Interviewer: An arginine on a helix of the target, KEOPS complex subunit Pcc1 from Halobacteriales, lies between the VH and VL of our antibody Fv. Numbering is sequential along each chain.

The target is: MSRPHAATLVFDYADSTAARLVAASVEQELDDIEGDRTHATLTRSEASIEVRVTADDLTALRAGMNTWFSLVEVAESVAEV

The starting design is: VH: EVQLQESGPSLVKPSQTLSLTCSVTGVSRDRYIVNWIRKFPGNKFEYMGYIVNSGSTDYNPSLKSRISFTRDTSKNQFYLKLNSVTTEDTATYYCAIDTLPIWGAGTTVTVSS VL: DVVMTQSPVSLPVSLGDQASISCRSSQSLLHSNGNSFLHWFLQKPGQSPKLLIYKASNRESGVPDRFSGSGSGTDFTFKISRVEAEDLGVYFCFQDLHDPITFGGGTKLEIK

Computed backbone of the complex, before any changes:
């Protein structure tokens, strides 16, 4: 059953290795972070990653987007990108 | 200075599992990827996939049912296993770091009965 | 998979000549960030592949300035301004914009 609210976060990097390292770090967190009211999927393509967040309501969507933005920021720091 | 070295058997029989090791030295980054690539007779390269040194993997869909990558963090060694080999898997196998600036010398594997 | 087509297959030259190698891709290699994800490497017999040019036109560290690359999108060119004996071997292009990474068939640079 799809959630009615969605947003896509796109992150661009200098090369494909950077995207692969960030995606690997983010994928480790996907199952741990998802709650009852939100869901997220990760797609890596080229030198970019996309995190698609879906949620039951707009408040949950905004919270989910902020959480995943912060997690990507941490993953970027760990990958040193 | 980063160095990679492949090792493993030079001859494997059809239907067996090919096991190779990539030993990596000189990497100062906390995170990096090791790619596996093979070169068939006739100068045809095939990208096989990668493993992050933390363990995450990604495989070429053409090989996904037969291939696995693992590693031993304490030894800085990365392992390739390719199941159910045929003569078409005869190739020189390479490992390479990150965006492929540095490769190992390769190890040639012949699959023959 | 993205098909990478190199020409010529064999390029006989005299030392000191200019050499030019073409690589064409079946899909655009241009990323929205403005870079083309097309790279060139050389493999000499019995040796490891060595990256020469990355992102179409950037020389890898330690690569002499007689090597250059150009092009964008689907059509790319690799040039050696003055061929030296140490340049002989097989040159390959590859792309890492689209999964999986795919390689050209190679161009053998050899003495006439």
């Amino acid at each position: 059953m799809s959630r009615p609210h969605a947003a896509t976060l796109v992150f661009d990097y200098a090369d494909s290795t950077a995207a692969r390292l960030v995606a690997a770090s983010v994928e480790q967190e996907l199952d741990d972070i998802e709650g009852d009211r939100t869901h997220a999927t990760l797609t890596r393509s080229e030198a970019s990653i996309e995190v698609r967040v879906t949620a039951d309501d707009l408040t949950a969507l905004r919270a989910g987007m902020n959480t995943w933005f912060s997690l990507v920021e941490v993953a970027e720091s760990v990958a040193e990108v | 200075e980063v160095q990679l070295q492949e090792s493993g058997p030079s001859l494997v029989k059809p239907s067996q599992t090919l096991s190779l090791t990539c030993s990596v030295t000189g990497v100062s980054r906390d995170r990096y990827i090791v790619n596996w690539i093979r070169k068939f007779p006739g100068n045809k390269f095939e990208y096989m996939g990668y493993i992050v040194n933390s363990g995450s993997t990604d495989y070429n869909p053409s090989l996904k049912s037969r291939i696995s990558f693992t590693r031993d963090t304490s030894k800085n060694q990365f392992y390739l296993k390719l199941n159910s080999v045929t003569t078409e898997d005869t190739a020189t196998y390479y490992c390479a770091i990150d965006t492929l600036p540095i490769w190992g010398a390769g190890t040639t594997v012949t699959v023959s009965s | 998979d993205v098909v990478m087509t190199q020409s010529p297959v064999s390029l006989p030259v005299s030392l000191g000549d200019q050499a030019s190698i073409s690589c064409r891709s079946s899909q655009s290699l241009l990323h929205s960030n403005g870079n083309s994800f097309l790279h060139w490497f050389l493999q000499k017999p019995g040796q490891s592949p060595k990256l020469l040019i990355y992102k179409a036109s950037n020389r890898e560290s330690g690569v002499p300035d007689r090597f250059s690359g150009s092009g964008s999108g689907t059509d790319f060119t690799f040039k050696i301004s003055r061929v030296e004996a140490e340049d002989l071997g097989v040159y390959f292009c590859f792309q890492d914009l689209h999964d999986p990474i795919t390689f050209g068939g190679g161009t053998k640079l050899e003495i006439k």

Designer: That arginine is R20, which meets VH Y50 and VL D99. All structures and binding outcomes here are computed, not measured. Each variant is compared with the template, the best design so far.

Interviewer: Take S to F at position 56 of VH, with K to M at position 55 of VL. The serine touches target A24, and the lysine hydrogen-bonds to the backbone of A14.

Designer: This variant outperforms the start in silico and becomes the template. F56 covers A24 and reaches E27, while M55 rests against D15. Added nonpolar contact may help, but neither replacement can take the credit alone.

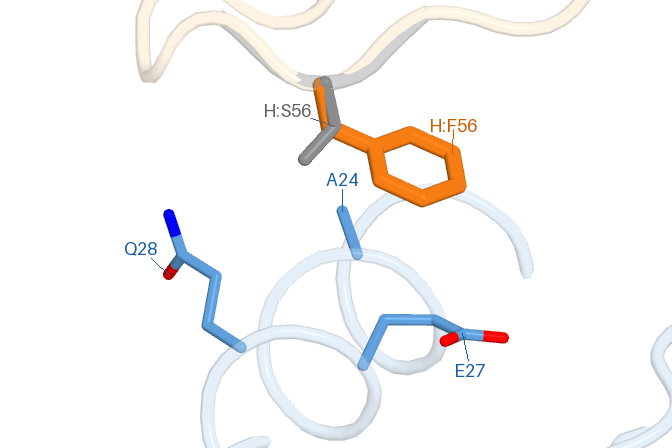
S to F at VH position 56 near A24, E27 and Q28, with the old side chain gray, the new one orange and target residues blue. Only one of the repeated predictions is pictured each time, with dashes for its possible hydrogen bonds; a bond that most other predictions lack is treated as absent in the text.

Interviewer: What about Y to R at position 50 of VH, with F to I at position 37 of VL? The tyrosine lies against target R20, the phenylalanine against D15 and A47.

Designer: The predicted effect is strongly negative, and no reliable complex emerges. An arginine facing R20 may be repelled, and isoleucine lacks the ring's broad face.

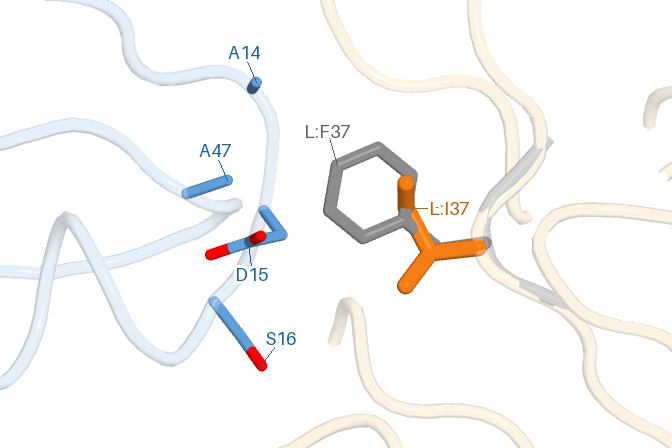
F to I at VL position 37 near target A14, D15, S16 and A47, with the variant laid onto the earlier pose.

Interviewer: And D to T at position 99 of VL, where the aspartate forms salt bridges with target R20 and R44?

Designer: The modelled interaction gets weaker. T99 hydrogen-bonds to target E46, and VH N35 to R20, but these neutral partners apparently cannot make up for the lost charge pairing.

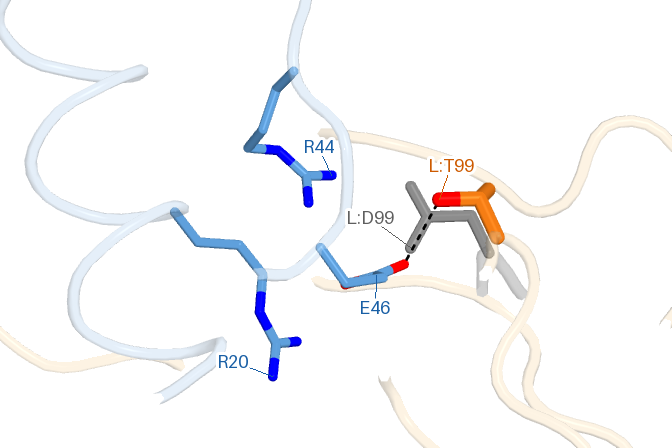
D to T at VL position 99 near target R20, R44 and E46.

Interviewer: Consider D to E at position 30 of VH, close to the similarly charged target E80, with F to Q at position 37 of VL, against D15 and A47.

Designer: It is predicted to bind far worse, with no dependable placement. Both variants lacking F37 fare badly, which suggests the ring matters, though each carries another replacement.

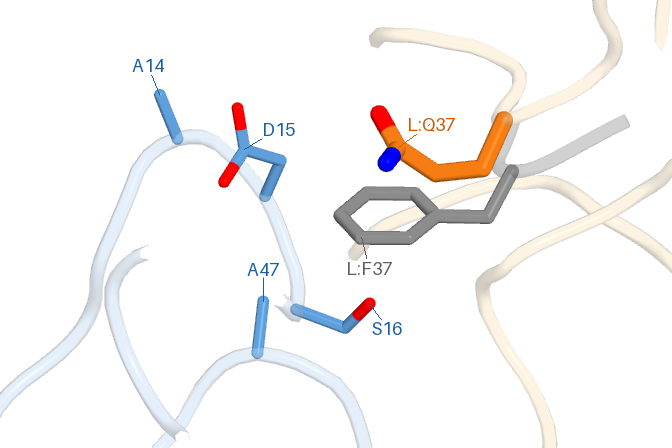
F to Q at VL position 37 near target A14, D15, S16 and A47.

Interviewer: How does V to H at position 52 of VH fare? The valine touches target L21.

Designer: It underperforms badly in silico, and its position on the target is uncertain. A larger, polar ring probably fits poorly against that leucine.

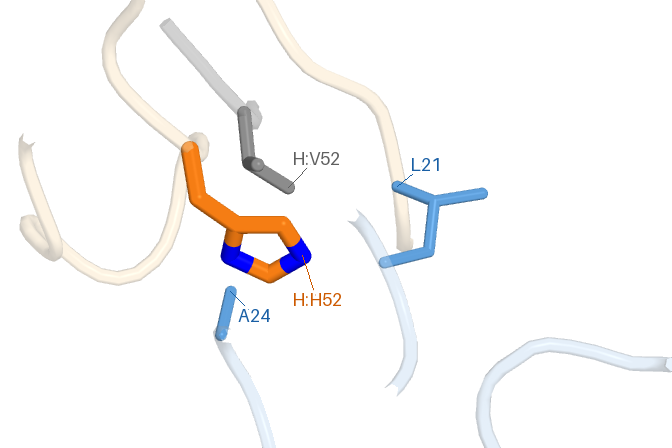
V to H at VH position 52 near target L21 and A24.

Interviewer: Take F to W at position 56 of VH, over target A24 and E27, with H to D at position 31 of VL. The histidine touches D12, E46 and A47, and hydrogen-bonds to S48 and the E46 backbone.

Designer: The pair is computed to be unfavorable. W56 keeps the same partners, but D31 only grazes E46. VL N33 loses its bond to the target Y13 backbone, and VL M55 leaves D15. I suspect the aspartate, placed among acidic residues.

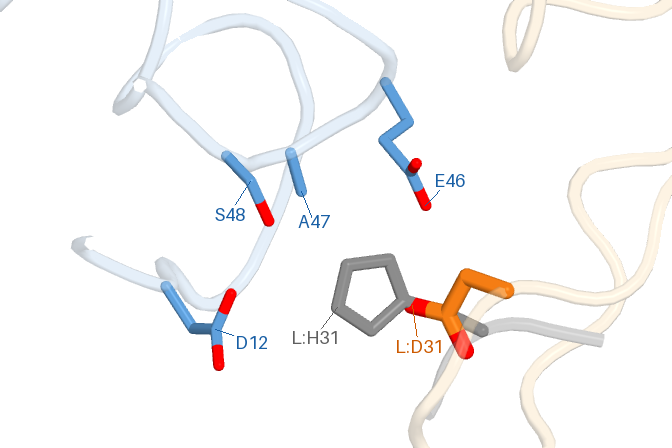
H to D at VL position 31 near target D12, E46, A47 and S48.

Interviewer: What of R to G at position 31 and Y to M at position 32, both in VH? The arginine leans on target L21, which the tyrosine just brushes.

Designer: The modelled interaction gets much weaker, leaving no trustworthy arrangement. Glycine cannot cover L21 and may loosen the loop, though the methionine could also contribute.

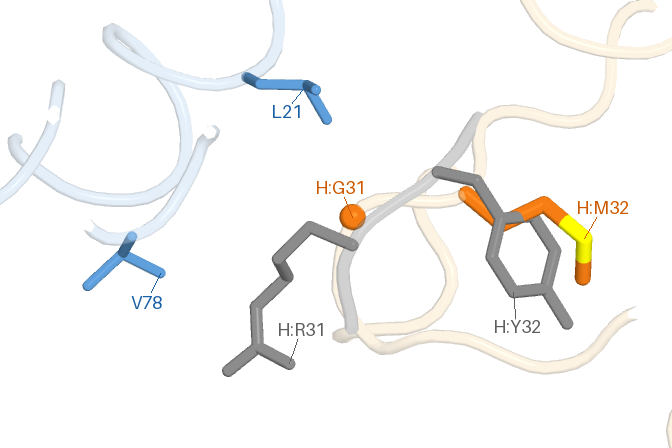
R to G at VH position 31 and Y to M at 32, near target L21 and V78.

Interviewer: And N to I at position 35 of VL, which has only faint contact with target A14?

Designer: That is computed to be very unfavorable, with the binding geometry unresolved. So slight a contact doesn't explain it; perhaps the asparagine supports its loop's shape.

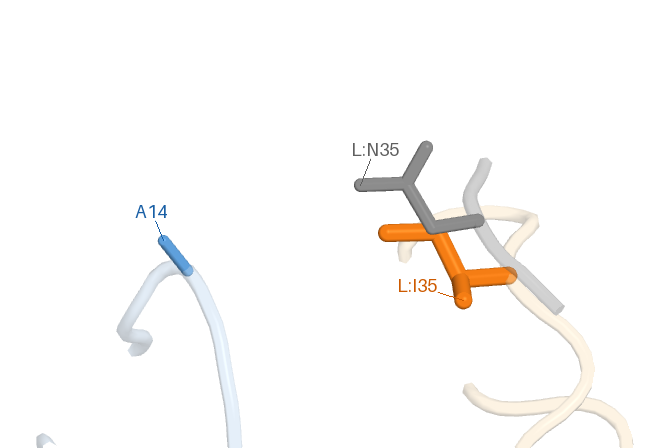
N to I at VL position 35 near target A14.

Interviewer: Consider R to Q at position 29 and Y to Q at position 50, both in VH. The arginine skims target E80, and the tyrosine meets R20.

Designer: This variant is predicted to bind much worse and has no convincing pose. Aromatic rings pair well with arginine, so losing Y50 is a plausible cause, though not an isolated one.

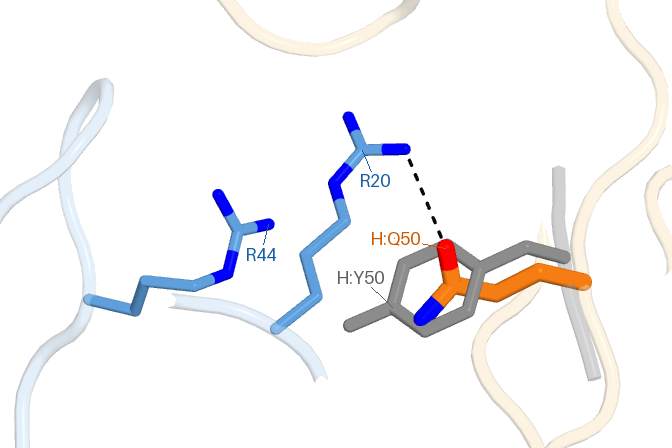
Y to Q at VH position 50 near target R20 and R44.

Interviewer: What about S to P at position 54 of VH, which makes no lasting target contact?

Designer: The predicted effect is sharply negative. Proline also stays clear of the target, but contacts shift elsewhere. VH R31 gains a hydrogen bond to S25 and VH Y50 one to R44, while VL D96 loses packing against S16 and VL L97 its backbone bond to E46. Proline may reshape the loop and tilt the Fv.

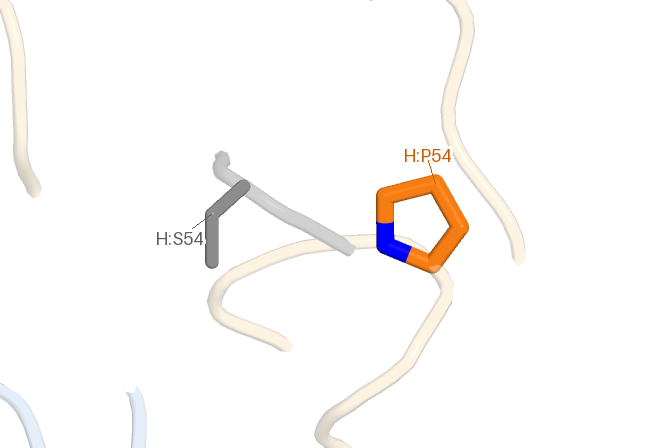
S to P at VH position 54, with the old binder laid onto the new pose and no target residue near enough to draw.

Interviewer: And R to D at position 31 of VH, against target L21?

Designer: It underperforms in silico. D31 touches L21 and A79 but sits near E80, and VH V52 loses L21. Repulsion from E80 is a likely cause.

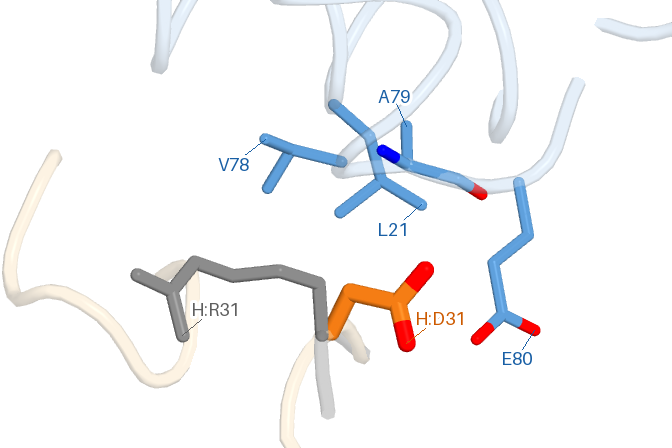
R to D at VH position 31 near target L21, V78, A79 and E80.

Interviewer: Take N to T at position 35 and D to Y at position 99, both in VL. The asparagine grazes target A14, and the aspartate pairs with R20 and R44.

Designer: The modelled interaction gets far weaker, without a credible complex. Tyrosine cannot form those salt bridges, but both positions have proved sensitive separately, so either could be responsible.

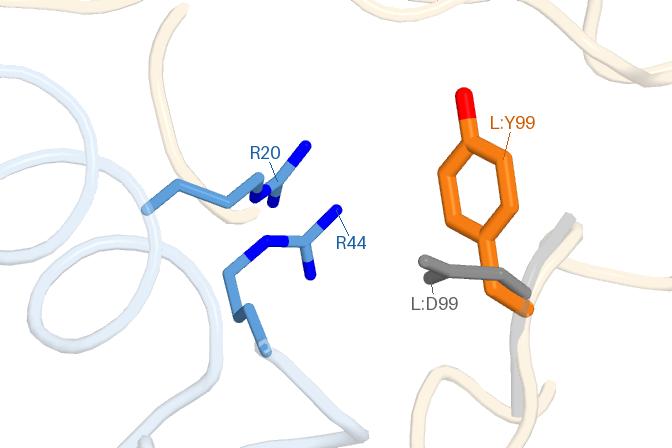
D to Y at VL position 99 near target R20 and R44.

Interviewer: What of Y to D at position 32 of VH, at the fringe of target L21, with D to S at position 96 of VL, which touches and hydrogen-bonds to S16?

Designer: They are computed to be highly unfavorable, and the docking is unclear. Aspartate suits a helix's first turn, where S16 sits, so serine may hold it less well. Losing the tyrosine could matter too.

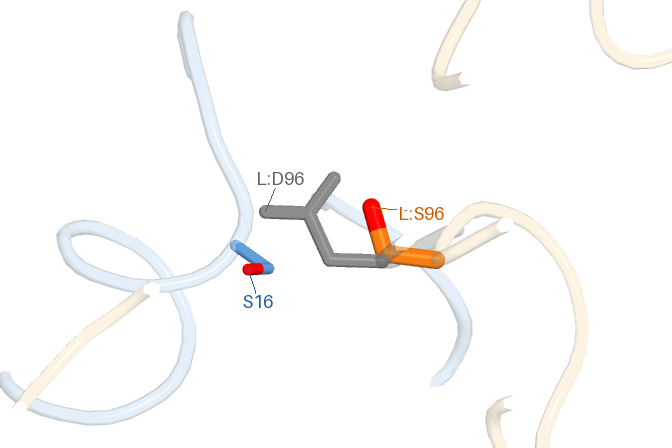
D to S at VL position 96 near target S16.

Interviewer: And M to I at position 55 of VL, resting against target D15?

Designer: It is predicted to bind far worse, and no placement is reliable. Isoleucine branches near the backbone and may not fit where flexible methionine or lysine does.

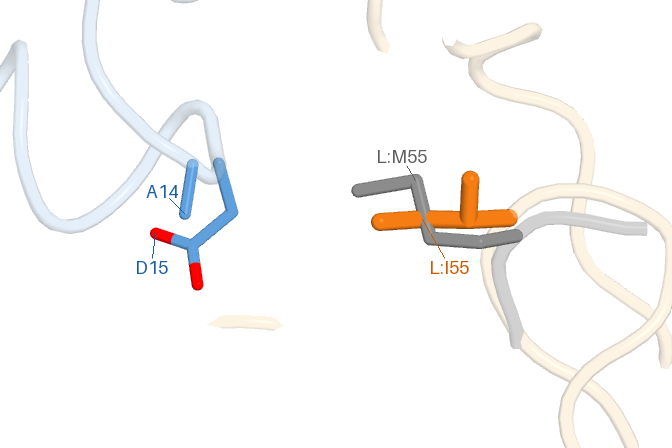
M to I at VL position 55 near target A14 and D15.

Interviewer: How about I to L at position 33 of VH, which touches target T17, R20 and L21?

Designer: The predicted effect is positive, making this the template. Leucine has the same partners, so the contacts don't explain the gain; its shape may fit the helix more closely.

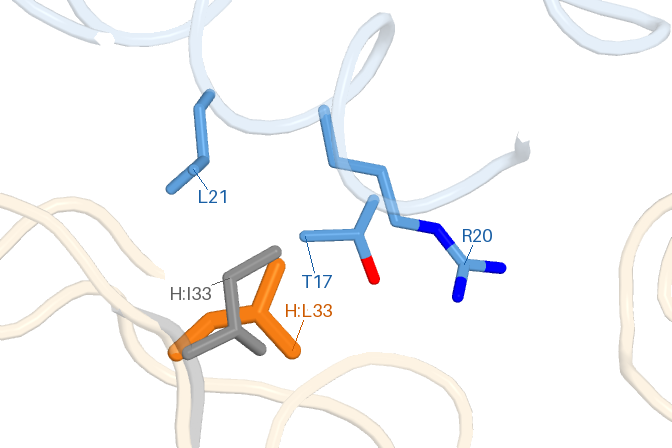
I to L at VH position 33 near target T17, R20 and L21.

Interviewer: And R to L at position 31 of VH, now touching target L21 and V78?

Designer: Predicted binding is essentially unchanged, so the template stays. Leucine keeps L21 and trades V78 for A79. Nonpolar contact, which arginine's stem also supplies, seems to count more than positive charge.

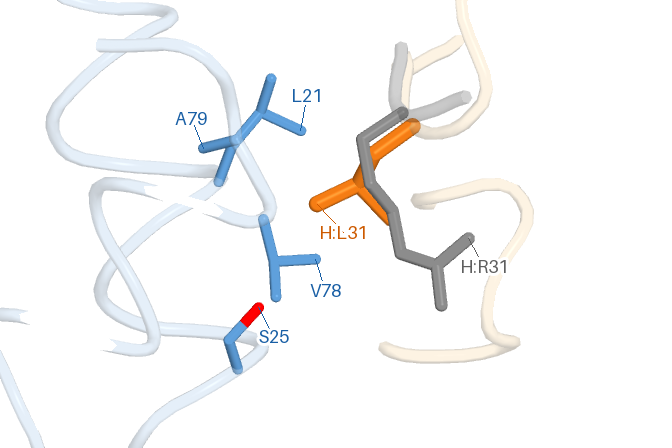
R to L at VH position 31 near target L21, S25, V78 and A79.

Interviewer: Consider H to F at position 31 of VL. Here the histidine touches target D12 and hydrogen-bonds to the E46 backbone.

Designer: The modelled interaction gets stronger, and the replacement is kept. F31 spans D12, E46 and A47. Broader packing seems to outweigh losing both that hydrogen bond and the one from VL N33 to the Y13 backbone.

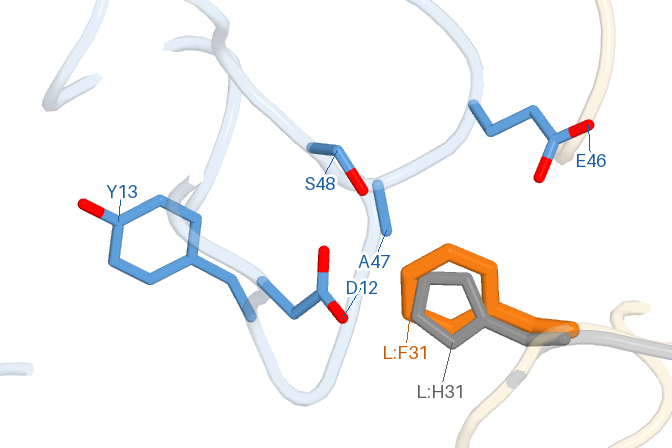
H to F at VL position 31 near target D12, Y13, E46, A47 and S48.

Interviewer: Which design comes out best overall?

Designer: The one carrying VH L33 and F56 with VL F31 and M55. It is predicted to bind far better than the start, with a confidently modelled interface.

Its sequence is: VH: EVQLQESGPSLVKPSQTLSLTCSVTGVSRDRYLVNWIRKFPGNKFEYMGYIVNSGFTDYNPSLKSRISFTRDTSKNQFYLKLNSVTTEDTATYYCAIDTLPIWGAGTTVTVSS VL: DVVMTQSPVSLPVSLGDQASISCRSSQSLLFSNGNSFLHWFLQKPGQSPKLLIYMASNRESGVPDRFSGSGSGTDFTFKISRVEAEDLGVYFCFQDLHDPITFGGGTKLEIK

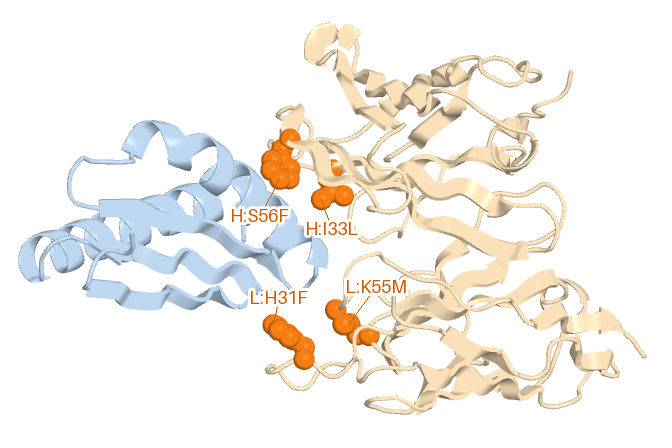
The whole final complex, with the target pale blue, the binder pale orange and side chains that differ from the start as orange spheres.

Interviewer: So what does this target want from a binder?

Designer: The predictions favor nonpolar cover along the target helix from T17 to E27, with leucine at VH 33, valine at VH 52 and arginine or leucine at VH 31. They also favor an acid at VL 99 facing R20 and R44, and phenylalanine at VL 31 over D12, E46 and A47. VH F56, Y50 and Y32, and VL F37 and D96, look worth keeping, though the evidence comes from paired replacements.

They disfavor new acids beside target E80 and probably beside D12 and E46, as well as histidine at VH 52, proline at VH 54 and isoleucine at VL 35 or 55. Even positions that hardly meet the target can be costly to change.